# Design review: a helical minibinder against bacterial Rad52

The surface that this binder covered on the bacterial DNA repair protein Rad52 had two main parts. One was a set of strands offering small, hydrophobic and aromatic side chains. The other was a neighbouring helical face rich in lysine and arginine, with a short loop at its edge. All structures and binding outcomes described here came from computed models of the complex, and none was measured.

Target sequence: MEETKILELEAKLEQFRQPLLPNEIDWKIAANGKPDRNGVTKTTIVPYIDNRAVLNRLDAIFGGGGWRNELTQINGGFLCRILIRGDDGEWIGKIDGASSTDIEPIKGGISDAMKRAAHQWGLGRELYSYPTVQIAWQGEAKRWIPRPVLDRLEKMTLAIIEGRYSEQYVAFEENGGNYR

Starting binder, 68 residues: MSEDESDEERLERLLQENEKVLREMMSLYEEAPESDSDSDDSYDEFIEKQNSLRRELKETREEIDRLR

In silico complex, binder last:
Amino acid sequence: MEETKILELEAKLEQFRQPLLPNEIDWKIAANGKPDRNGVTKTTIVPYIDNRAVLNRLDAIFGGGGWRNELTQINGGFLCRILIRGDDGEWIGKIDGASSTDIEPIKGGISDAMKRAAHQWGLGRELYSYPTVQIAWQGEAKRWIPRPVLDRLEKMTLAIIEGRYSEQYVAFEENGGNYR
Amino acid sequence: MSEDESDEERLERLLQENEKVLREMMSLYEEAPESDSDSDDSYDEFIEKQNSLRRELKETREEIDRLR
């Protein structure tokens, strides 16, 4: 029935919008503070969508015949439209874009534009409700996230997904311990 | 005189504002450079922007929930 097909598309879109799993999230340093009087520097880190999650979810949920993209090069960047096929055969598109990147500007710009178009379809929007996360350095702040902190972020992400996490702020020491 | 807005019109406007805030959050997180800026202001500016957008997102979602 035509009504059943409409419901099937919405169910697939709901699957696409499900919270990102830890292996679908990357973390990066967003801002570095200055050392305080005790020599402690705080670094804010933020989550973002792993580039691979976009293609993996589109393929798994819609299949190769159920989605496609259209790429347009523009001045300084790219537009990507992600089209998803409804049960009646109608294509529905959402578009976004990104600037060329400094390293591999065509490949990077295309990947960024596609990620932003997937966000228009609802992917990863829950990341912006994640707590504020900081690393408290007992010396010079490193330019990468330590492995023990990444391990804590994975546990935190699982707790958030399972509804077991309620903090709005957390700071970790370099060794993965809680900073007080 | 302010013009009255129907609940349906208000909901549609709030949904559009919610989408705009989400795009701004994504841009903030994706485009947060690891700058070697000498200014403490870059750290404070990021935190203030993050907090401002989170508050706007929360307020918009709460109003949407009241109208549904």
């Amino acid at each position: 029935m035509e009504e059943t097909k409409i419901l099937e598309l919405e169910a697939k879109l709901e699957q696409f919008r499900q919270p990102l799993l830890p292996n679908e999230i990357d973390w990066k340093i967003a801002a570095n503070g200055k050392p305080d009087r005790n020599g402690v520097t705080k670094t804010t880190i933020v989550p973002y969508i792993d580039n691979r999650a976009v293609l993996n979810r589109l393929d798994a949920i819609f299949g190769g015949g159920g989605w496609r993209n259209e790429l347009t090069q523009i001045n300084g960047g790219f537009l990507c439209r992600i089209l998803i096929r409804g049960d009646d055969g109608e294509w529905i598109g959402k578009i976004d874009g990104a600037s060329s990147t400094d390293i591999e500007p065509i490949k990077g710009g295309i990947s960024d534009a596609m990620k932003r178009a997937a966000h228009q379809w609802g992917l990863g929007r829950e990341l912006y409700s994640y707590p504020t996360v900081q690393i408290a350095w007992q010396g010079e702040a490193k330019r990468w996230i330590p492995r023990p902190v990444l391990d804590r972020l994975e546990k935190m992400t699982l707790a958030i997904i399972e509804g077991r996490y309620s903090e709005q702020y957390v700071a970790f020491e370099e060794n993965g311990g809680n900073y007080r | 005189m302010s013009e009255d807005e129907s609940d349906e019109e208000r909901l549609e406007r709030l949904l559009q504002e919610n989408e705009k805030v989400l795009r701004e959050m994504m841009s903030l997180y994706e485009e947060a450079p690891e700058s070697d800026s000498d200014s403490d202001d870059s750290y404070d500016e990021f935190i203030e922007k993050q907090n401002s957008l989170r508050r706007e997102l929360k307020e918009t979602r709460e109003e949407i929930d009241r109208l549904r």

In the starting model, the binder's first helix ran from target Arg125 past Tyr128 and Arg116 toward the strands. Its second helix laid Tyr43, Phe46 and Ile47 on those strands and reached target Tyr130, Pro131 and Thr132 through binder Arg54. Every mutation below was made in the binder, on the best design so far.

## The target's edge loop

When A32S, E34R, S35A and R54A were introduced, predicted binding weakened greatly. Binder Arg54 had hydrogen-bonded to target Thr132 and the backbone of Tyr130 and Pro131, while binder Ala32 had rested on target Ala30. The other two positions had no steady contacts. An alanine side chain cannot make those hydrogen bonds, but the variant could not be placed reliably on the target, so the cause remained open. The starting design was retained.

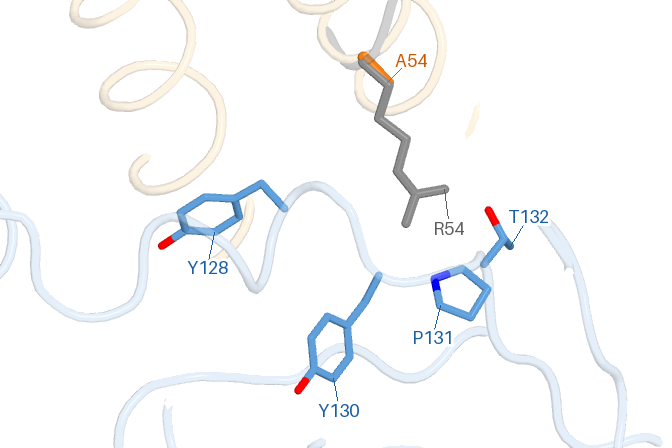
R54A, with the variant laid onto the earlier pose, beside target Tyr128, Tyr130, Pro131 and Thr132 (old side chain gray, new one orange, target residues blue). Dashes in these pictures mark polar contacts in a single prediction; the text counts only contacts that most of the models share.

It seemed from the prediction that A32V with R54Q left affinity about where it was. Binder Gln54 kept a hydrogen bond to the backbone of target Tyr130 but lost those to Pro131 and Thr132, and binder Val32 lost steady contact with target Ala30. Binder Glu30 also switched its salt bridge from target Lys115 to Arg116. A shorter, neutral hydrogen-bond donor was apparently enough at the edge loop, though neither mutation was kept.

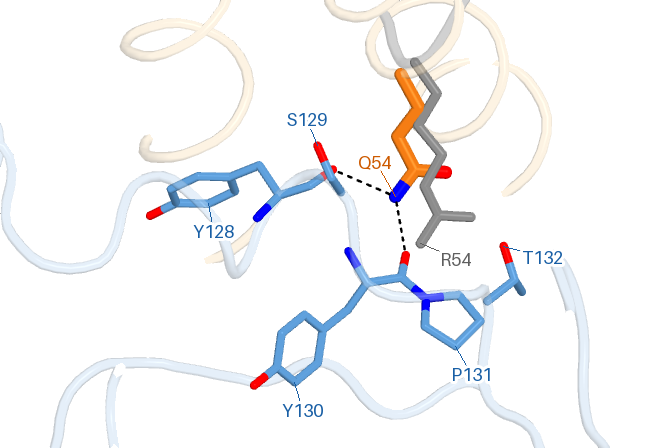
R54Q beside target Tyr128, Ser129, Tyr130, Pro131 and Thr132.

## The strands and the middle of the interface

Predicted affinity after Y29E and Y43F was sharply reduced, and the model gave no trustworthy binding position. Binder Tyr29 had lain against target Val46, Pro47 and Tyr128, linking the two parts of the site, and a charged glutamate plausibly suited that largely nonpolar patch poorly. Y43F kept the ring at binder position 43 but removed the hydroxyl available to target Gln134. This variant alone could not separate the two effects.

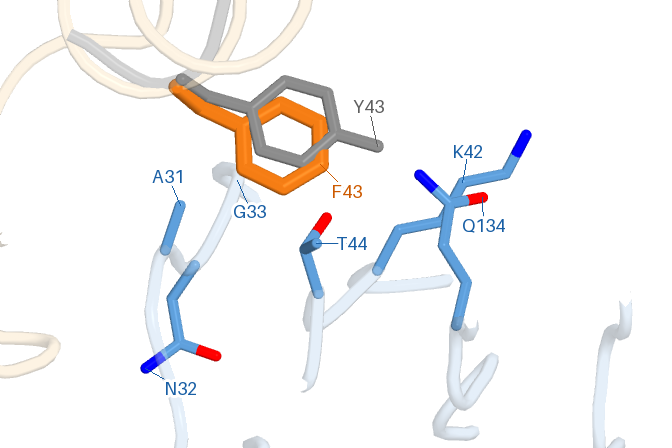
Y43F among target Ala31, Asn32, Gly33, Lys42, Thr44 and Gln134.

The thing to know about E19M with F46L is that the pair greatly weakened the modelled interaction. Binder Glu19 had formed a salt bridge with target Arg125, and binder Phe46 had covered target Ala30, Ala31, Thr44 and Val46. Such small side chains may need a broad ring to cover them, which leucine lacks. With two mutations and no dependable structure, that remained an inference.

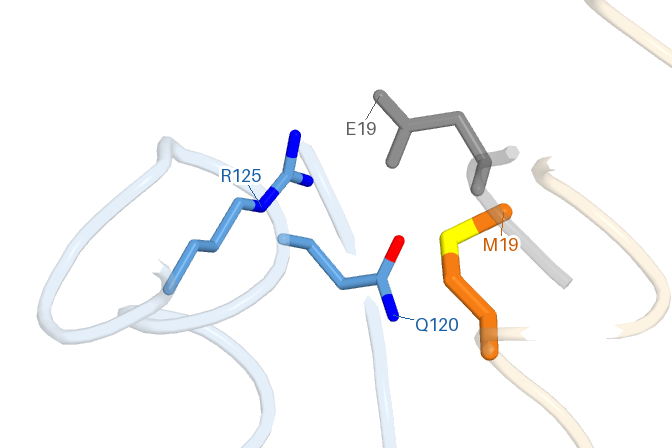
E19M, with the variant laid onto the earlier pose, near target Gln120 and Arg125.

Carrying Y29L, E30M, D40S and Q50L, the binder was predicted to interact far more weakly than the best design so far. Besides the ring of binder Tyr29, this variant gave up binder Glu30, which had lain against target Tyr48 and paired with Lys115. Binder Asp40 had touched target Lys34, and binder Gln50 had only grazed the strands. No reliable complex emerged, so the loss of two adjacent central residues was only a likely explanation.

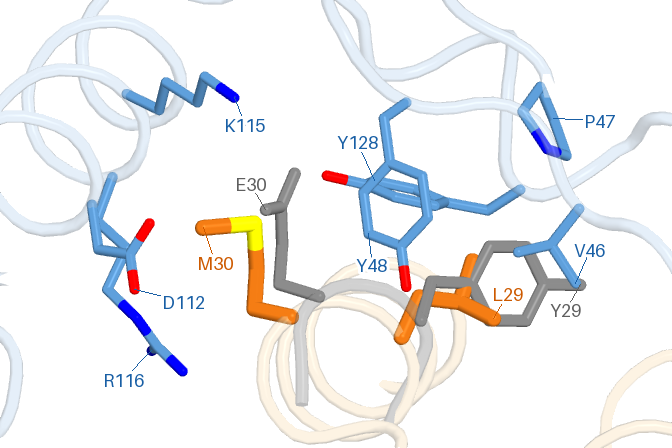
E30M and Y29L with target Val46, Pro47, Tyr48, Asp112, Lys115, Arg116 and Tyr128.

Applied together, M26L and Y29R were predicted to be highly detrimental to binding, and the binder's placement was again uncertain. Binder Met26 had nestled among target Lys115, Arg116, His119 and Tyr128, where a branched leucine might fit differently. Arginine at binder position 29 replaced an aromatic ring with a positive charge near an already basic face. Either mutation could have contributed.

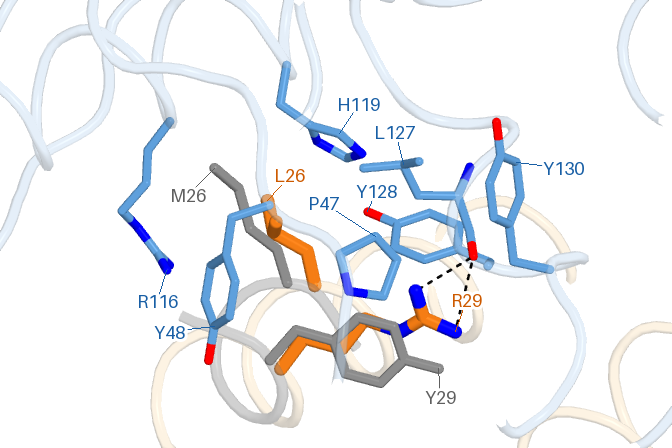
Y29R and M26L with target Pro47, Tyr48, Arg116, His119 and Tyr128.

## The basic helical face and its borders

When E19K and D38E were introduced, predicted binding stayed about the same. Reversing the charge at binder position 19 removed the salt bridge to target Arg125, while binder Arg23 gained one with target Asp96, perhaps in compensation. Glu38, in the binder's loop, only brushed target Asn32. The Arg125 salt bridge therefore looked dispensable in this setting, and the starting design stayed in place.

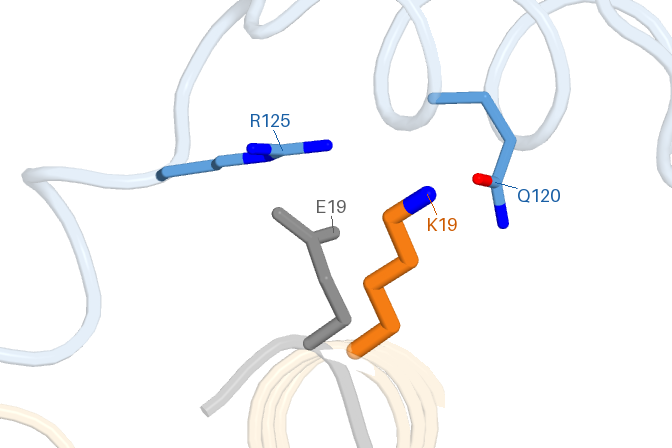
E19K near target Gln120 and Arg125.

The combination of E19P, L22I, E30D and F46I appeared to leave computed affinity far lower, with no credible arrangement of the complex. Proline tends to disrupt a helix, and isoleucine and aspartate favor one less than leucine and glutamate do. The mutations also altered binder Leu22, which had leaned on target Arg125, and removed the binder's Phe46 ring from the strands. No single cause could be picked out.

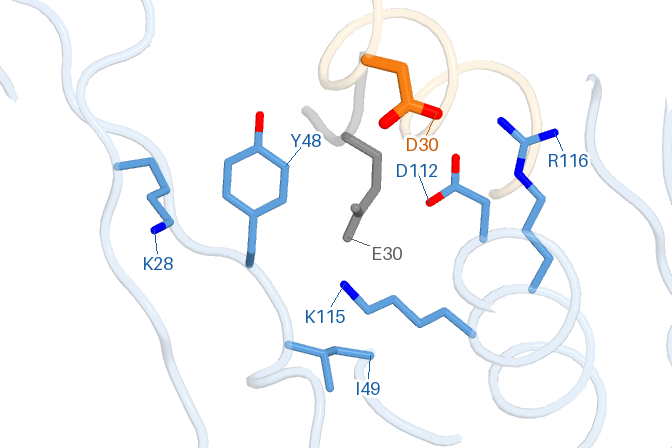
E30D with target Lys28, Tyr48, Ile49, Asp112, Lys115 and Arg116.

Expected affinity after E19L and R54A was reduced. Binder Leu19 hardly reached target Arg125, and binder Ala54 lost all the hydrogen bonds to the edge loop. New packing of binder Leu22 and Leu57 on target Tyr128 did not make up for this. Because losing the Arg125 salt bridge had been tolerated with lysine, R54A was the likelier cause, although a cost specific to Leu19 could not be excluded.

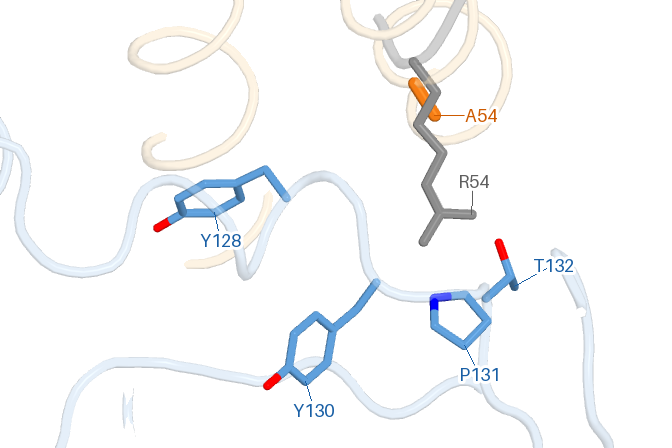
R54A beside target Tyr128, Tyr130, Pro131 and Thr132.

The main point about M26F, E31S, A32Q and D38K is that they left the predicted interaction essentially alone. Binder Phe26 lay against target Lys115, Arg116 and His119 much as methionine had, suggesting room for a ring there. Binder Ser31 gained a backbone hydrogen bond with target Lys28, but binder Gln32 no longer rested on target Ala30, and binder Lys38 found no steady partner. Gains and losses may have cancelled, and none of these mutations was carried forward.

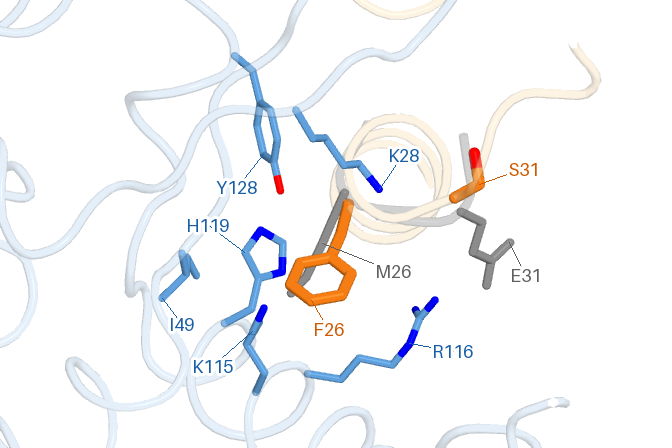
M26F and E31S with target Lys28, Ile49, Lys115, Arg116, His119 and Tyr128.

With M25E and E30D, the binder formed a weaker modelled interaction than the best design so far. Binder Glu25 still lay on target Tyr128, but brought a charge to what had been a nonpolar contact. Binder Asp30 paired with target Arg116 while losing the glutamate's contacts with target Lys28, Tyr48 and Lys115. The shorter acid may have been unable to span the strands and the helical face, though its effect was not isolated.

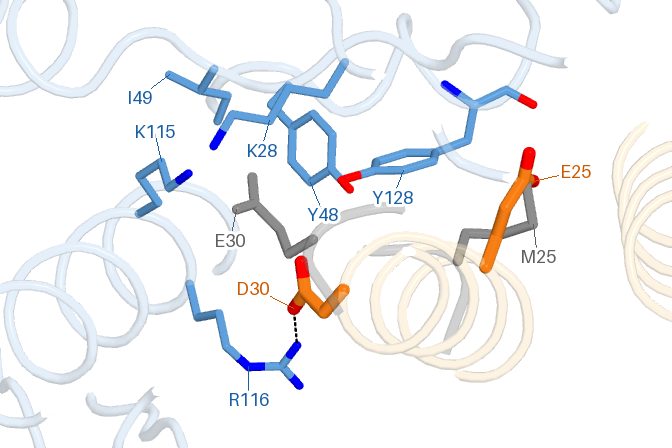
E30D and M25E with target Lys28, Tyr48, Ile49, Lys115, Arg116 and Tyr128.

## The rims of the site

Applied to the starting binder, P33M, D38T, R54K and K58R were predicted to be beneficial for binding. Where binder Pro33 had scarcely touched target Ala30, Met33 settled against target Lys28 and Tyr48. Binder Arg58 gained packing and a hydrogen bond with target Gln168, where lysine had made no steady contact. Binder Lys54 preserved the edge-loop hydrogen bonds, and binder Thr38 remained peripheral. The longer reach at positions 33 and 58 was a plausible source of the gain, but neither was tested alone. All four mutations were carried forward in the new best design so far.

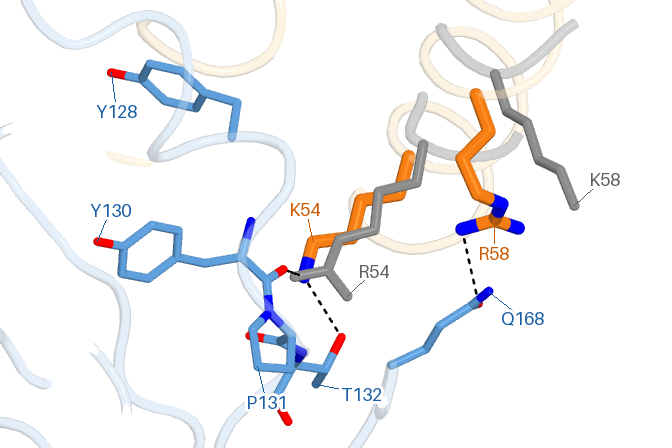
R54K and K58R with target Tyr128, Tyr130, Pro131, Thr132 and Gln168.

When E34R and Y43F were added to that design, predicted binding stayed about the same. Binder Glu34 had sat near the like charges of target Asp102 and Asp112, and arginine instead formed a salt bridge with Asp112 and a hydrogen bond to the backbone of target Ser99. Binder Phe43 kept its packing on the strands but lost the hydrogen bond to target Gln134. The effects may have been small or offsetting, and the pair was not kept.

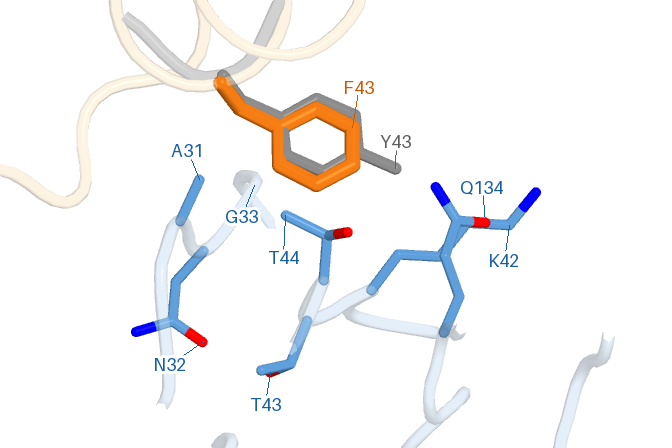
Y43F among target Ala31, Asn32, Gly33, Lys42, Thr43, Thr44 and Gln134.

It seemed that Y29E with E34R left predicted affinity lower. Binder Glu29 still touched target Val46 and Tyr128 and even added contacts with Tyr48, while binder Arg34 only skimmed target Ser100 and Asp102. Since E34R had just been tolerated, suspicion fell on Y29E. A carboxylate can occupy the place of an aromatic ring and still pay heavily for being shielded from water.

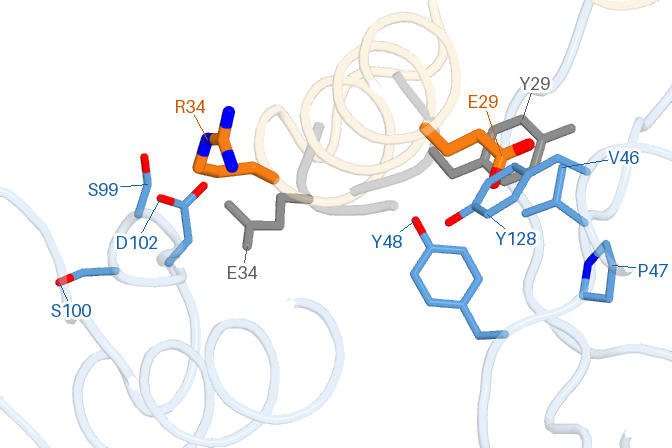
Y29E and E34R with target Val46, Pro47, Tyr48, Ser99, Ser100, Asp102 and Tyr128.

Computed affinity after E19H, M25V, A32M and R58S was greatly reduced. Binder Ser58 lost hold of target Gln168, binder His19 touched target Arg125 without a salt bridge, and binder Met32 made only slight contact with target Ala30. Binder Val25 stayed on target Tyr128 with a smaller side chain. Several losses probably added up, so the result was consistent with a role for binder Arg58 without proving it.

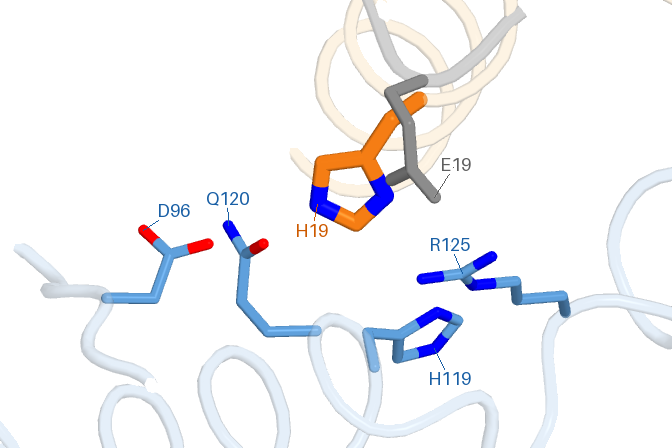
E19H near target Asp96, His119, Gln120 and Arg125.

## Across the strands and the helical face

The thing to know about N18E with M33F is that the pair strengthened the predicted interaction. Binder Phe33 kept the contacts with target Lys28 and Tyr48 and extended them to Val46, plausibly because a flat ring covered this patch more fully. Binder position 18 had no steady contact before or after, although an added acid could help at a distance from a basic face. Elsewhere, binder Glu19 gained a hydrogen bond to target Gln120, and binder Arg61 gained one to the backbone of target Arg125. Both mutations were carried forward.

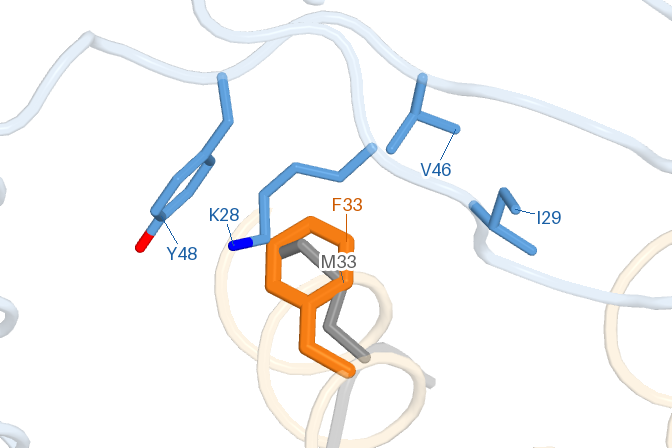
M33F with target Lys28, Ile29, Val46 and Tyr48.

Carrying E19L and S27Y, the binder was expected to hold the target more weakly than the best design so far. Binder Leu19 lost the hydrogen bond to target Gln120, and binder Tyr27 lay against target Arg116 where serine had hydrogen-bonded to it. Both mutations traded a polar bond for a more hydrophobic side chain, which may have suited this charged face poorly.

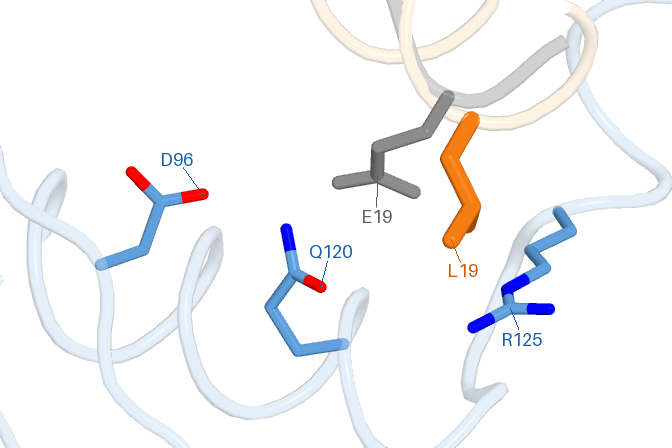
E19L near target Asp96, Gln120 and Arg125.

Applied to the best design so far, A32S and Y43F were predicted to be neutral for binding. Binder Ser32 was small enough to stay on target Ala30. Binder Phe43 again gave up the bond to target Gln134 while spreading onto Thr43 and Thr44, which suggested that the ring mattered more than its hydroxyl. Neither mutation was kept.

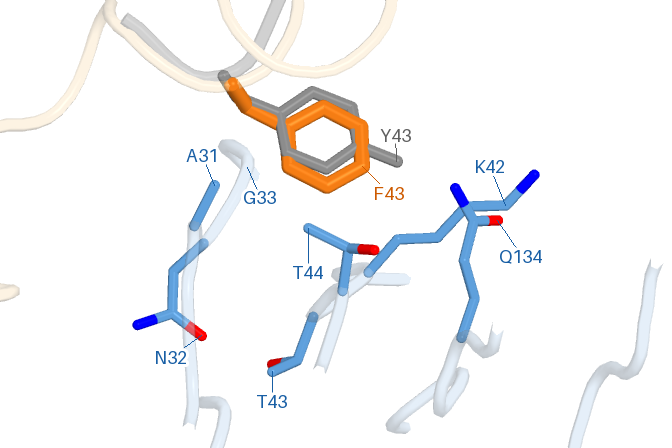
Y43F with target Ala31, Asn32, Gly33, Lys42, Thr43, Thr44 and Gln134.

## The interface as a whole

The best design overall differed from the start by N18E, P33F, D38T, R54K and K58R. It was predicted to bind far better than the starting design, and its interface was modelled with confidence.

Final sequence: MSEDESDEERLERLLQEEEKVLREMMSLYEEAFESDSTSDDSYDEFIEKQNSLKRELRETREEIDRLR

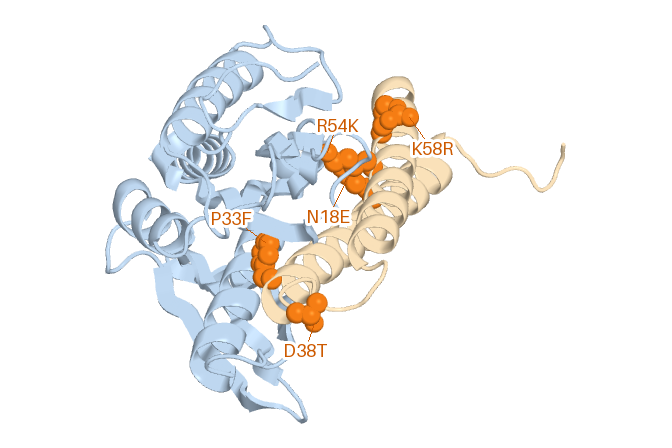
The whole final complex, with the target pale blue, the binder pale orange and the side chains that differ from the start as orange spheres.

The predictions favored aromatic side chains over the target's strands, at binder positions 29, 33, 43 and 46. Binder Tyr29 linked target Val46 and Tyr128, Phe33 covered target Lys28, Val46 and Tyr48, and Phe46 lay on the small residues nearby. Position 43 accepted tyrosine or phenylalanine. Hydrophobic binder residues at 22, 25, 26 and 57 surrounded target Tyr128, and only alanine or serine at binder position 32 stayed packed on target Ala30.

Around that core, the predictions favored polar side chains with enough reach: glutamate at binder position 30 for target Tyr48 and Arg116, a long hydrogen-bond donor at 54 for the edge loop, and arginine at 58 for target Gln168. The best design also kept binder Glu19 and Ser27 against the helical face, although lysine was tolerated at 19.

Predicted binding fell in every variant that replaced binder Tyr29, Glu30, Phe46 or Met25, put alanine at 54, or put a nonpolar residue at 19. Those mutations always came with others, so their individual costs remained uncertain, but they are the first ones to avoid.